The target is the nucleoside diphosphate kinase regulator from Saccharospirillum.

Target sequence: MDIEFVISSLDCERLESLIDSAPATVQRNTVELQKKLANATIVPPSSVPGDVVSMNSVVEFELIDSGEPFEMTLVYPREVNGTQSTLSVFAPIGTALLGCRRDAEVSFDHGNGKTSRIRVINIYYQPESSGDMHR

Starting binder: MSKKERLIELIRRALRQMAEDYRDQPLVRHLFAEEREIIERNLDIYERGEPEEASKSLSELMRMLRDFRIAYPVGPEAEETIRRAKEVKDA

The predicted pose of the binder on its target:
Amino acid sequence: MDIEFVISSLDCERLESLIDSAPATVQRNTVELQKKLANATIVPPSSVPGDVVSMNSVVEFELIDSGEPFEMTLVYPREVNGTQSTLSVFAPIGTALLGCRRDAEVSFDHGNGKTSRIRVINIYYQPESSGDMHR
Amino acid sequence: MSKKERLIELIRRALRQMAEDYRDQPLVRHLFAEEREIIERNLDIYERGEPEEASKSLSELMRMLRDFRIAYPVGPEAEETIRRAKEVKDA
Repeated sequence: MDIEFVISSLDCERLESLIDSAPATVQRNTVELQKKLANATIVPPSSVPGDVVSMNSVVEFELIDSGEPFEMTLVYPREVNGTQSTLSVFAPIGTALLGCRRDAEVSFDHGNGKTSRIRVINIYYQPESSGDMHR
Repeated sequence: MSKKERLIELIRRALRQMAEDYRDQPLVRHLFAEEREIIERNLDIYERGEPEEASKSLSELMRMLRDFRIAYPVGPEAEETIRRAKEVKDA
């Protein structure tokens, strides 16, 4: 059975708008995100399951090959902050995490011929389940 | 200093500046260390390789610098150094 990704209609609309207004180089580098948005199950924010990674979620995940875990907030590119654990949804890992359920294993391409796998360990904050539907 | 030598210096400076920008971001620091290794290999080929191979390696490393920064933004110092490197490359 194929992995099903769930993405809120708010996140989808914002991401599509952001990509559509971006330079051609950014559009070329976000093809996997565009594919995910086109193929995911889109639901209202109030219908996003609590165990799904959404924009601005705080997610614990691991690189499967190393077993090394990371805790990061999945953010829009302009919200990346080098002094905080923020991960752009435009980064290959961020793209792979968006819409994933807890315990999912997904692959991402580094863009240099290397592919890696990640596993979602936990979601410590999700705006939709915390009542922050409009952030 | 030759065009090649100047370009190599600017790219290495940019790599140091990017590493500094990522120092407090463990995931990005890890990913950049791996990416930097590949960029450095391409830079070595650019420095010592035959003309066709050197040209391909320069194009590839410049692409890698661009694409990595789309995913993982850097500060203004690294951005300026990369801009200067592109100017030298295109001159």

All structures here are computed rather than measured, so every effect on binding is a prediction.

When Leu27Met is introduced into the starting binder, the first parent, predicted binding declines sharply. Leu27, in binder helix 2, sits against a hydrophobic patch formed by target Phe61, Phe70, Met72 and Ile93. With methionine, the binder has no reliable placement on the target. Both side chains are nonpolar, so the patch may depend on leucine's branched shape.

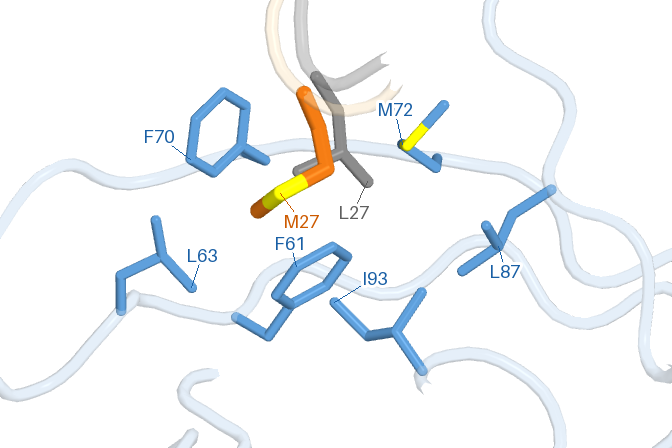
Leu27Met near target Phe61, Phe70, Met72 and Ile93, with the old side chain gray, the new one orange and target residues blue. These views use one predicted model apiece and draw its polar contacts as dashes; a bond that most other predictions lack is treated as absent in the text.

Leu27Asp greatly weakens the modelled interaction, and again no dependable complex emerges. Aspartate is close to leucine in size, but burying its charge among the target's phenylalanines would probably be costly. The parent keeps Leu27.

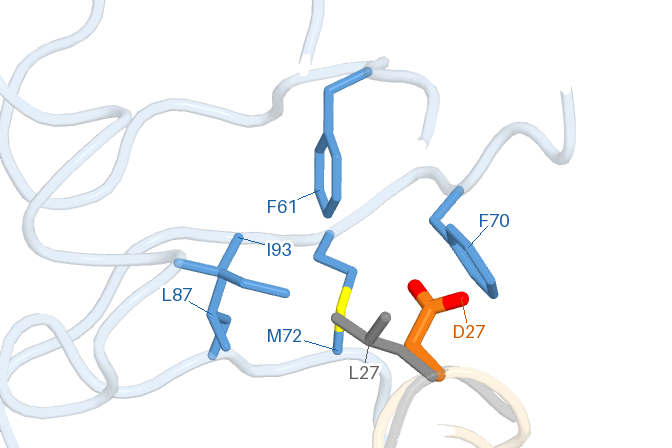
Leu27Asp, laid onto the parent's pose, near target Phe61, Phe70, Met72 and Ile93.

Ile38Val is about neutral for predicted binding. Ile38 in binder helix 2 rests against target loop residue Asn112, which valine, one carbon smaller, only grazes. That bit of packing appears to matter little, and the parent is unchanged.

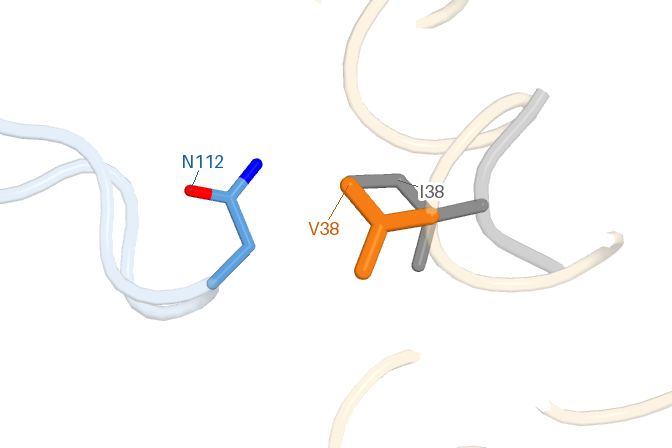
Ile38Val beside target Asn112.

With Met64Leu in the parent, predicted binding improves. Methionine in binder helix 3 hardly reaches target Asn112, whereas leucine settles against it, although binder Leu27 loses its contact with target Met72. The less flexible leucine may give the target loop a firmer surface to lie on. This variant becomes the parent.

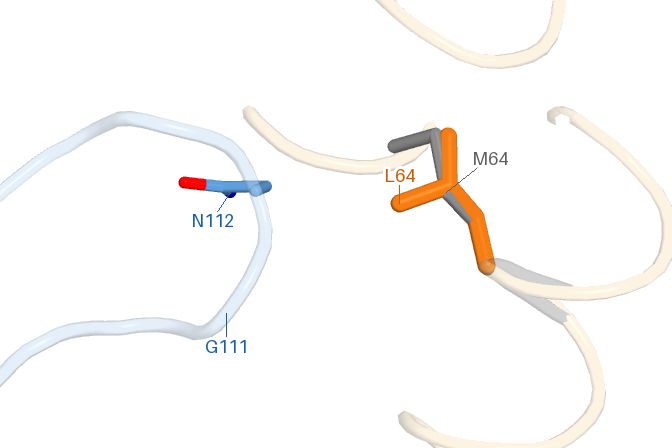
Met64Leu beside target Gly111 and Asn112.

Together, Asp24Tyr and Tyr72Ile greatly weaken the predicted interaction. Both sites are in binder loops, where Asp24 skims target Gly82 and Tyr72 lies against target Ala91. The variant cannot be docked with confidence. Losing the flat ring at binder position 72 is a plausible cause, but the pair does not separate the two effects. Neither is kept.

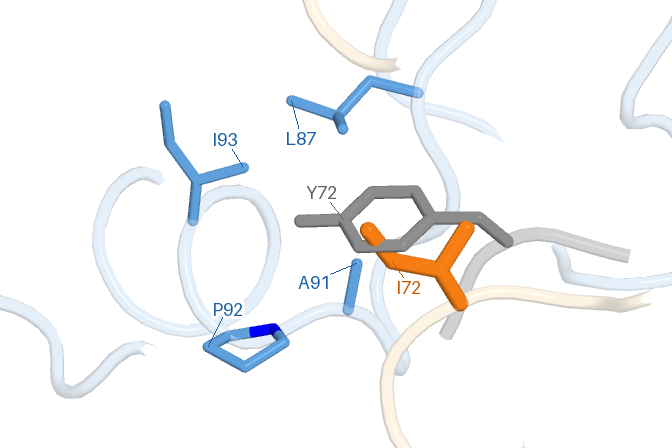
Tyr72Ile near target Leu87, Ala91, Pro92 and Ile93.

Gln25Ser with Arg63Ile is a loss for predicted binding. Binder loop residue Gln25 leans on target Gly82, while serine only brushes that residue and target Met72. In binder helix 3, Arg63 hydrogen-bonds to the backbone of target Gly111; isolatable polar groups are absent from isoleucine's side chain, which finds no lasting partner. Binder Leu64 also leaves target Asn112. New packing of binder Tyr22 on target Val80 and Gly82, and of binder Asp24 on target Thr83, apparently fails to compensate. The parent stands.

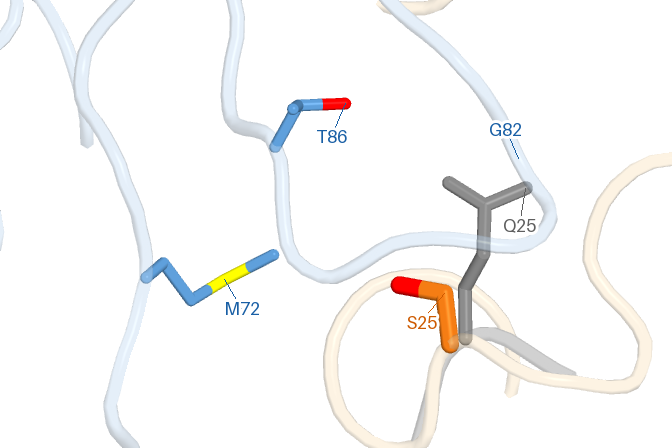
Gln25Ser near target Met72, Gly82 and Thr86.

When Leu27Tyr enters the parent, computed binding falls steeply. Leucine's contacts with target Phe61, Phe70 and Ile93 give way to an uncertain placement of the binder. An aromatic ring might seem suited to phenylalanines, but tyrosine is probably too bulky, or too polar at its tip. Leucine stays.

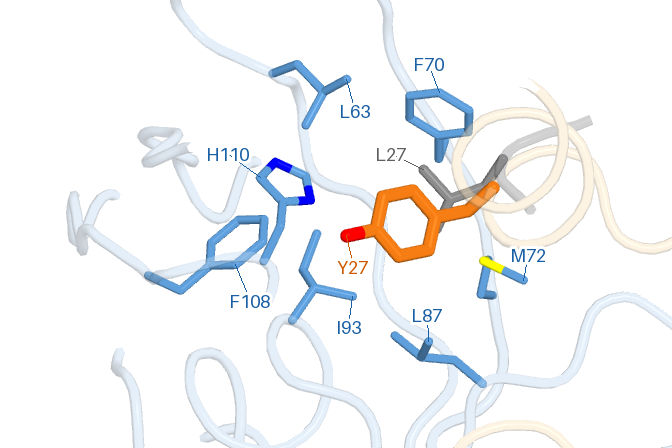
Leu27Tyr near target Phe70, Ile93, Phe108 and His110.

Glu35Ile weakens the modelled interaction. Glu35 in binder helix 2 hydrogen-bonds to target Asn112, while isoleucine makes only glancing contact with target His110 and Asn112. Binder Leu27, His30 and Leu31 gain packing on target Met72, Leu63 and Ile93, respectively, and binder Ile70 loses target Thr25. The hydrogen bond seems worth more than the added packing, and Glu35 is retained.

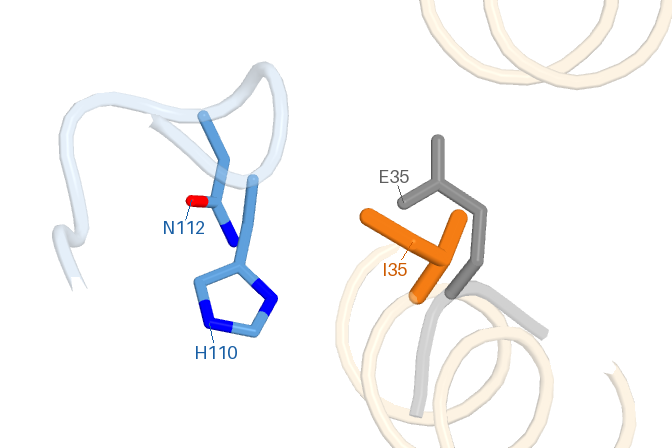
Glu35Ile beside target His110 and Asn112.

Asp24Glu with Leu31Gln is a large loss for predicted binding. In the parent, Asp24 is at the edge of contact with target Gly82, as is helix 2 residue Leu31 with target Ile93 and His110. The variant has no trustworthy bound arrangement, which such light contacts do not readily explain. A polar amide beside the hydrophobic patch may be unfavorable, but neither substitution is tested alone. Both are dropped.

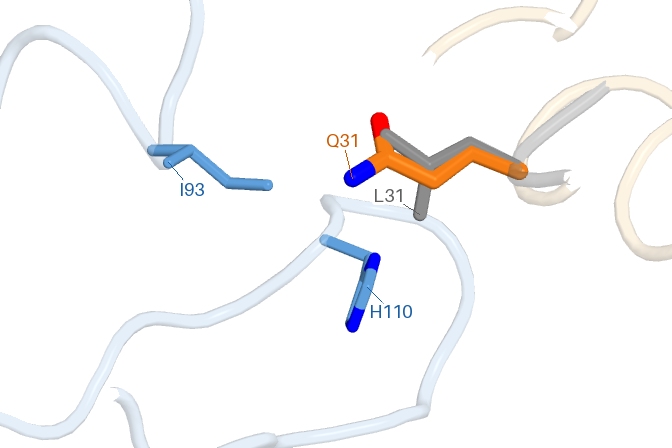
Leu31Gln, laid onto the parent's pose, near target Ile93 and His110.

When Arg63Tyr and Leu64Asn are introduced together, predicted binding declines. These helix 3 neighbors give up the hydrogen bond to the target Gly111 backbone and the packing on target Asn112, and neither replacement holds a stable contact. Binder Glu35 also loses its bond to Asn112. Binder Gln25 gains hydrogen bonds to the backbone of target Asn81 and Gln84, and Leu27 regains target Met72, but releasing the Asn112 loop appears to cost more. The parent is unchanged.

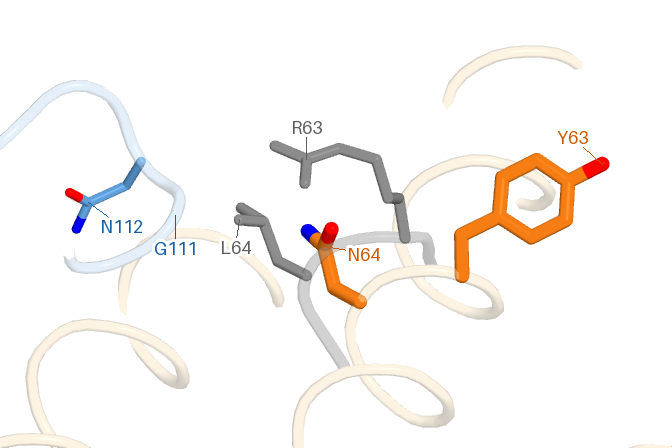
Arg63Tyr and Leu64Asn beside target Gly111 and Asn112.

Ile38Met weakens the computed interaction. Methionine only grazes target Asn112 where isoleucine packs against it, though binder Gln25 gains hydrogen bonds to the backbone of target Gly82 and Gln84. Valine loosens the same Asn112 contact without a clear penalty, so contacts alone do not explain this result. The site may prefer a compact, branched side chain. Ile38 stays.

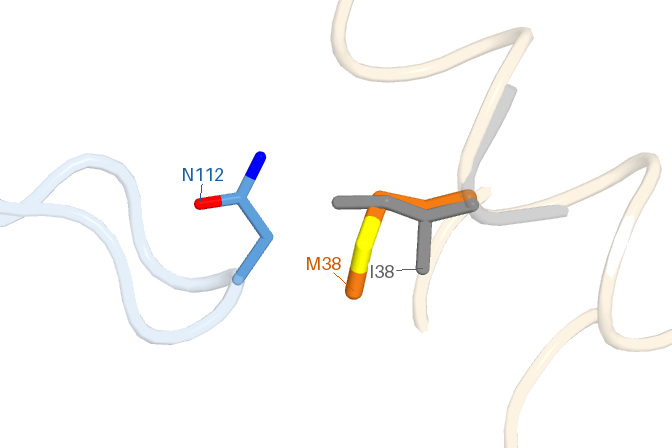
Ile38Met beside target Asn112.

Glu34Val is a gain for predicted binding. Glu34 in binder helix 2 forms a salt bridge with target Lys114, and valine instead packs against that lysine. Binder Leu27 also picks up target Met72 and Leu87, and Leu31 closes onto target Ile93. An exposed salt bridge often contributes little because water competes for both charges, so trading it for closer nonpolar packing may account for the gain. Val34 joins Leu64 in the parent.

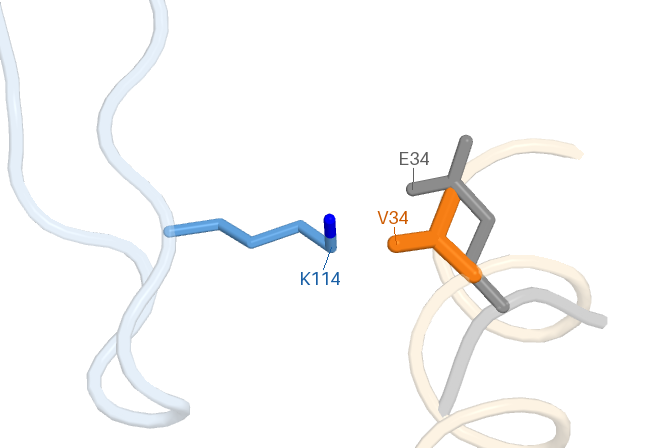
Glu34Val beside target Lys114.

When His30Glu and Ala71Gly are added, predicted binding improves. His30 in binder helix 2 rests on target Leu63, whereas glutamate sits near the like charge of target Glu68. Binder loop residue Ala71 contacts target Ala91, whereas glycine only skims target Ser88, Phe90 and Ala91. Neither change looks helpful locally, and binder Leu27 loses target Leu87. However, binder Ile70 now reaches target Phe90, and Tyr72 reaches target Pro92. Glycine's flexibility may let its neighbors settle, although neither substitution can be credited alone. Both are carried forward.

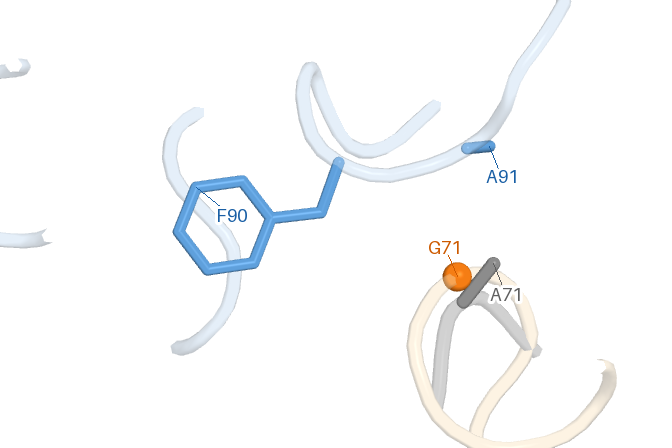
Ala71Gly beside target Phe90 and Ala91.

Tyr72Met greatly weakens the predicted interaction. The binder's tyrosine lies against target Ala91 and Pro92, and with methionine no convincing complex forms in the model. Aromatic rings stack well on proline, which a flexible chain may not reproduce. The earlier variant containing Tyr72Ile is consistent with a need for the ring. Tyr72 is retained.

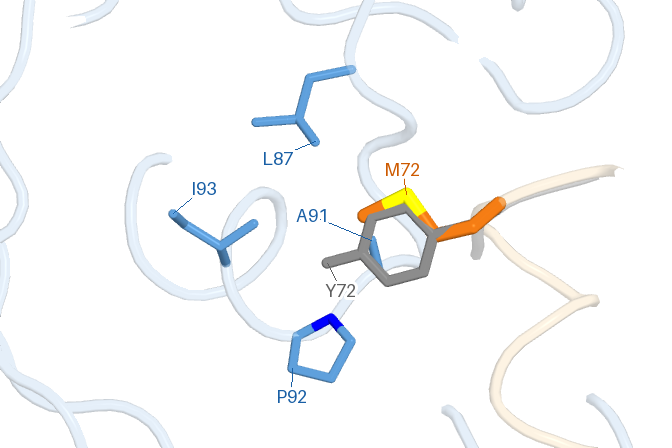
Tyr72Met near target Leu87, Ala91, Pro92 and Ile93.

Leu27Lys with Arg66Ser is a large loss for modelled binding. In the parent, Leu27 covers target Phe61, Phe70, Met72 and Ile93, and Arg66 in helix 3 lies along target Thr25. The variant has no reliable placement. A charge in the hydrophobic patch is the likelier cause, given the other Leu27 variants, but Arg66Ser may contribute. Neither is kept.

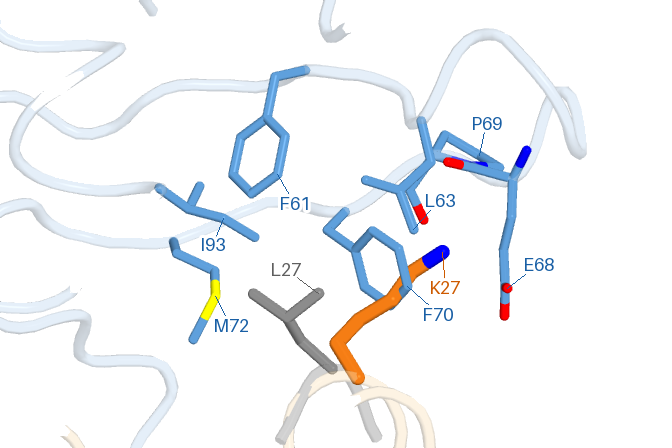
Leu27Lys, laid onto the parent's pose, near target Phe61, Phe70, Met72 and Ile93.

When Asp67Ser is introduced, predicted binding drops sharply. Asp67 in binder helix 3 both hydrogen-bonds to and packs against target Asn29. Serine scarcely reaches it, and the binder shifts on the target, suggesting that aspartate helps fix the binder's orientation. The parent keeps Asp67.

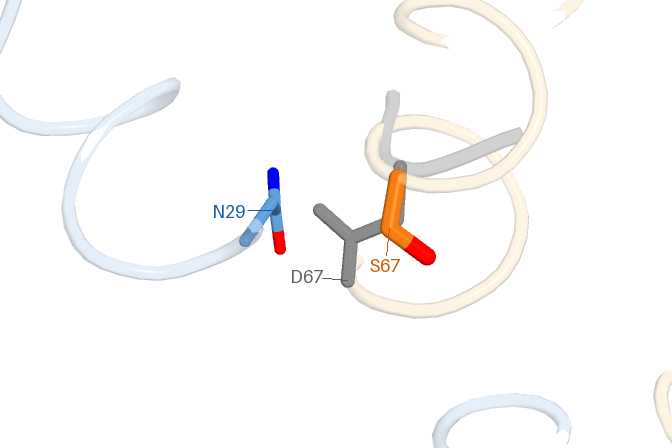
Asp67Ser beside target Asn29.

The best design carries His30Glu, Glu34Val, Met64Leu and Ala71Gly. Its interface is modelled with confidence, and it is predicted to bind far better than the starting binder.

Final binder: MSKKERLIELIRRALRQMAEDYRDQPLVRELFAVEREIIERNLDIYERGEPEEASKSLSELMRLLRDFRIGYPVGPEAEETIRRAKEVKDA

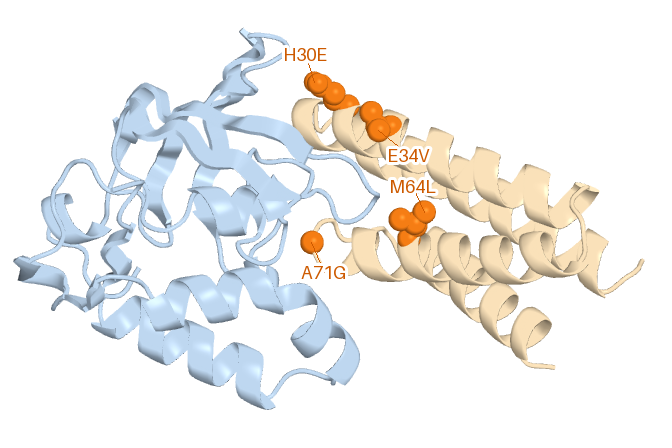
The final complex, with the target pale blue, the binder pale orange and the side chains that differ from the start as orange spheres.

The predictions favor a binder with leucine at position 27, seated on target Phe61, Phe70, Met72 and Ile93, and with nonpolar Leu31 alongside. At the target loop spanning Gly111 to Lys114, they favor hydrogen bonds from binder Glu35 and probably Arg63, together with branched nonpolar side chains: valine at 34, isoleucine or valine at 38, and leucine at 64. They also favor binder Asp67 bonded to target Asn29, and the ring of binder Tyr72 against target Ala91 and Pro92, with binder Ile70 packing nearby. Binder Glu30 and Gly71 are supported only as a pair.

The predictions argue against charged, aromatic or unbranched replacements for binder Leu27, methionine at 38, removing the ring at 72, and giving up the hydrogen bonds to target Asn29 and the Asn112 loop. A salt bridge to target Lys114 appears dispensable, as valine packed against that lysine is expected to bind better.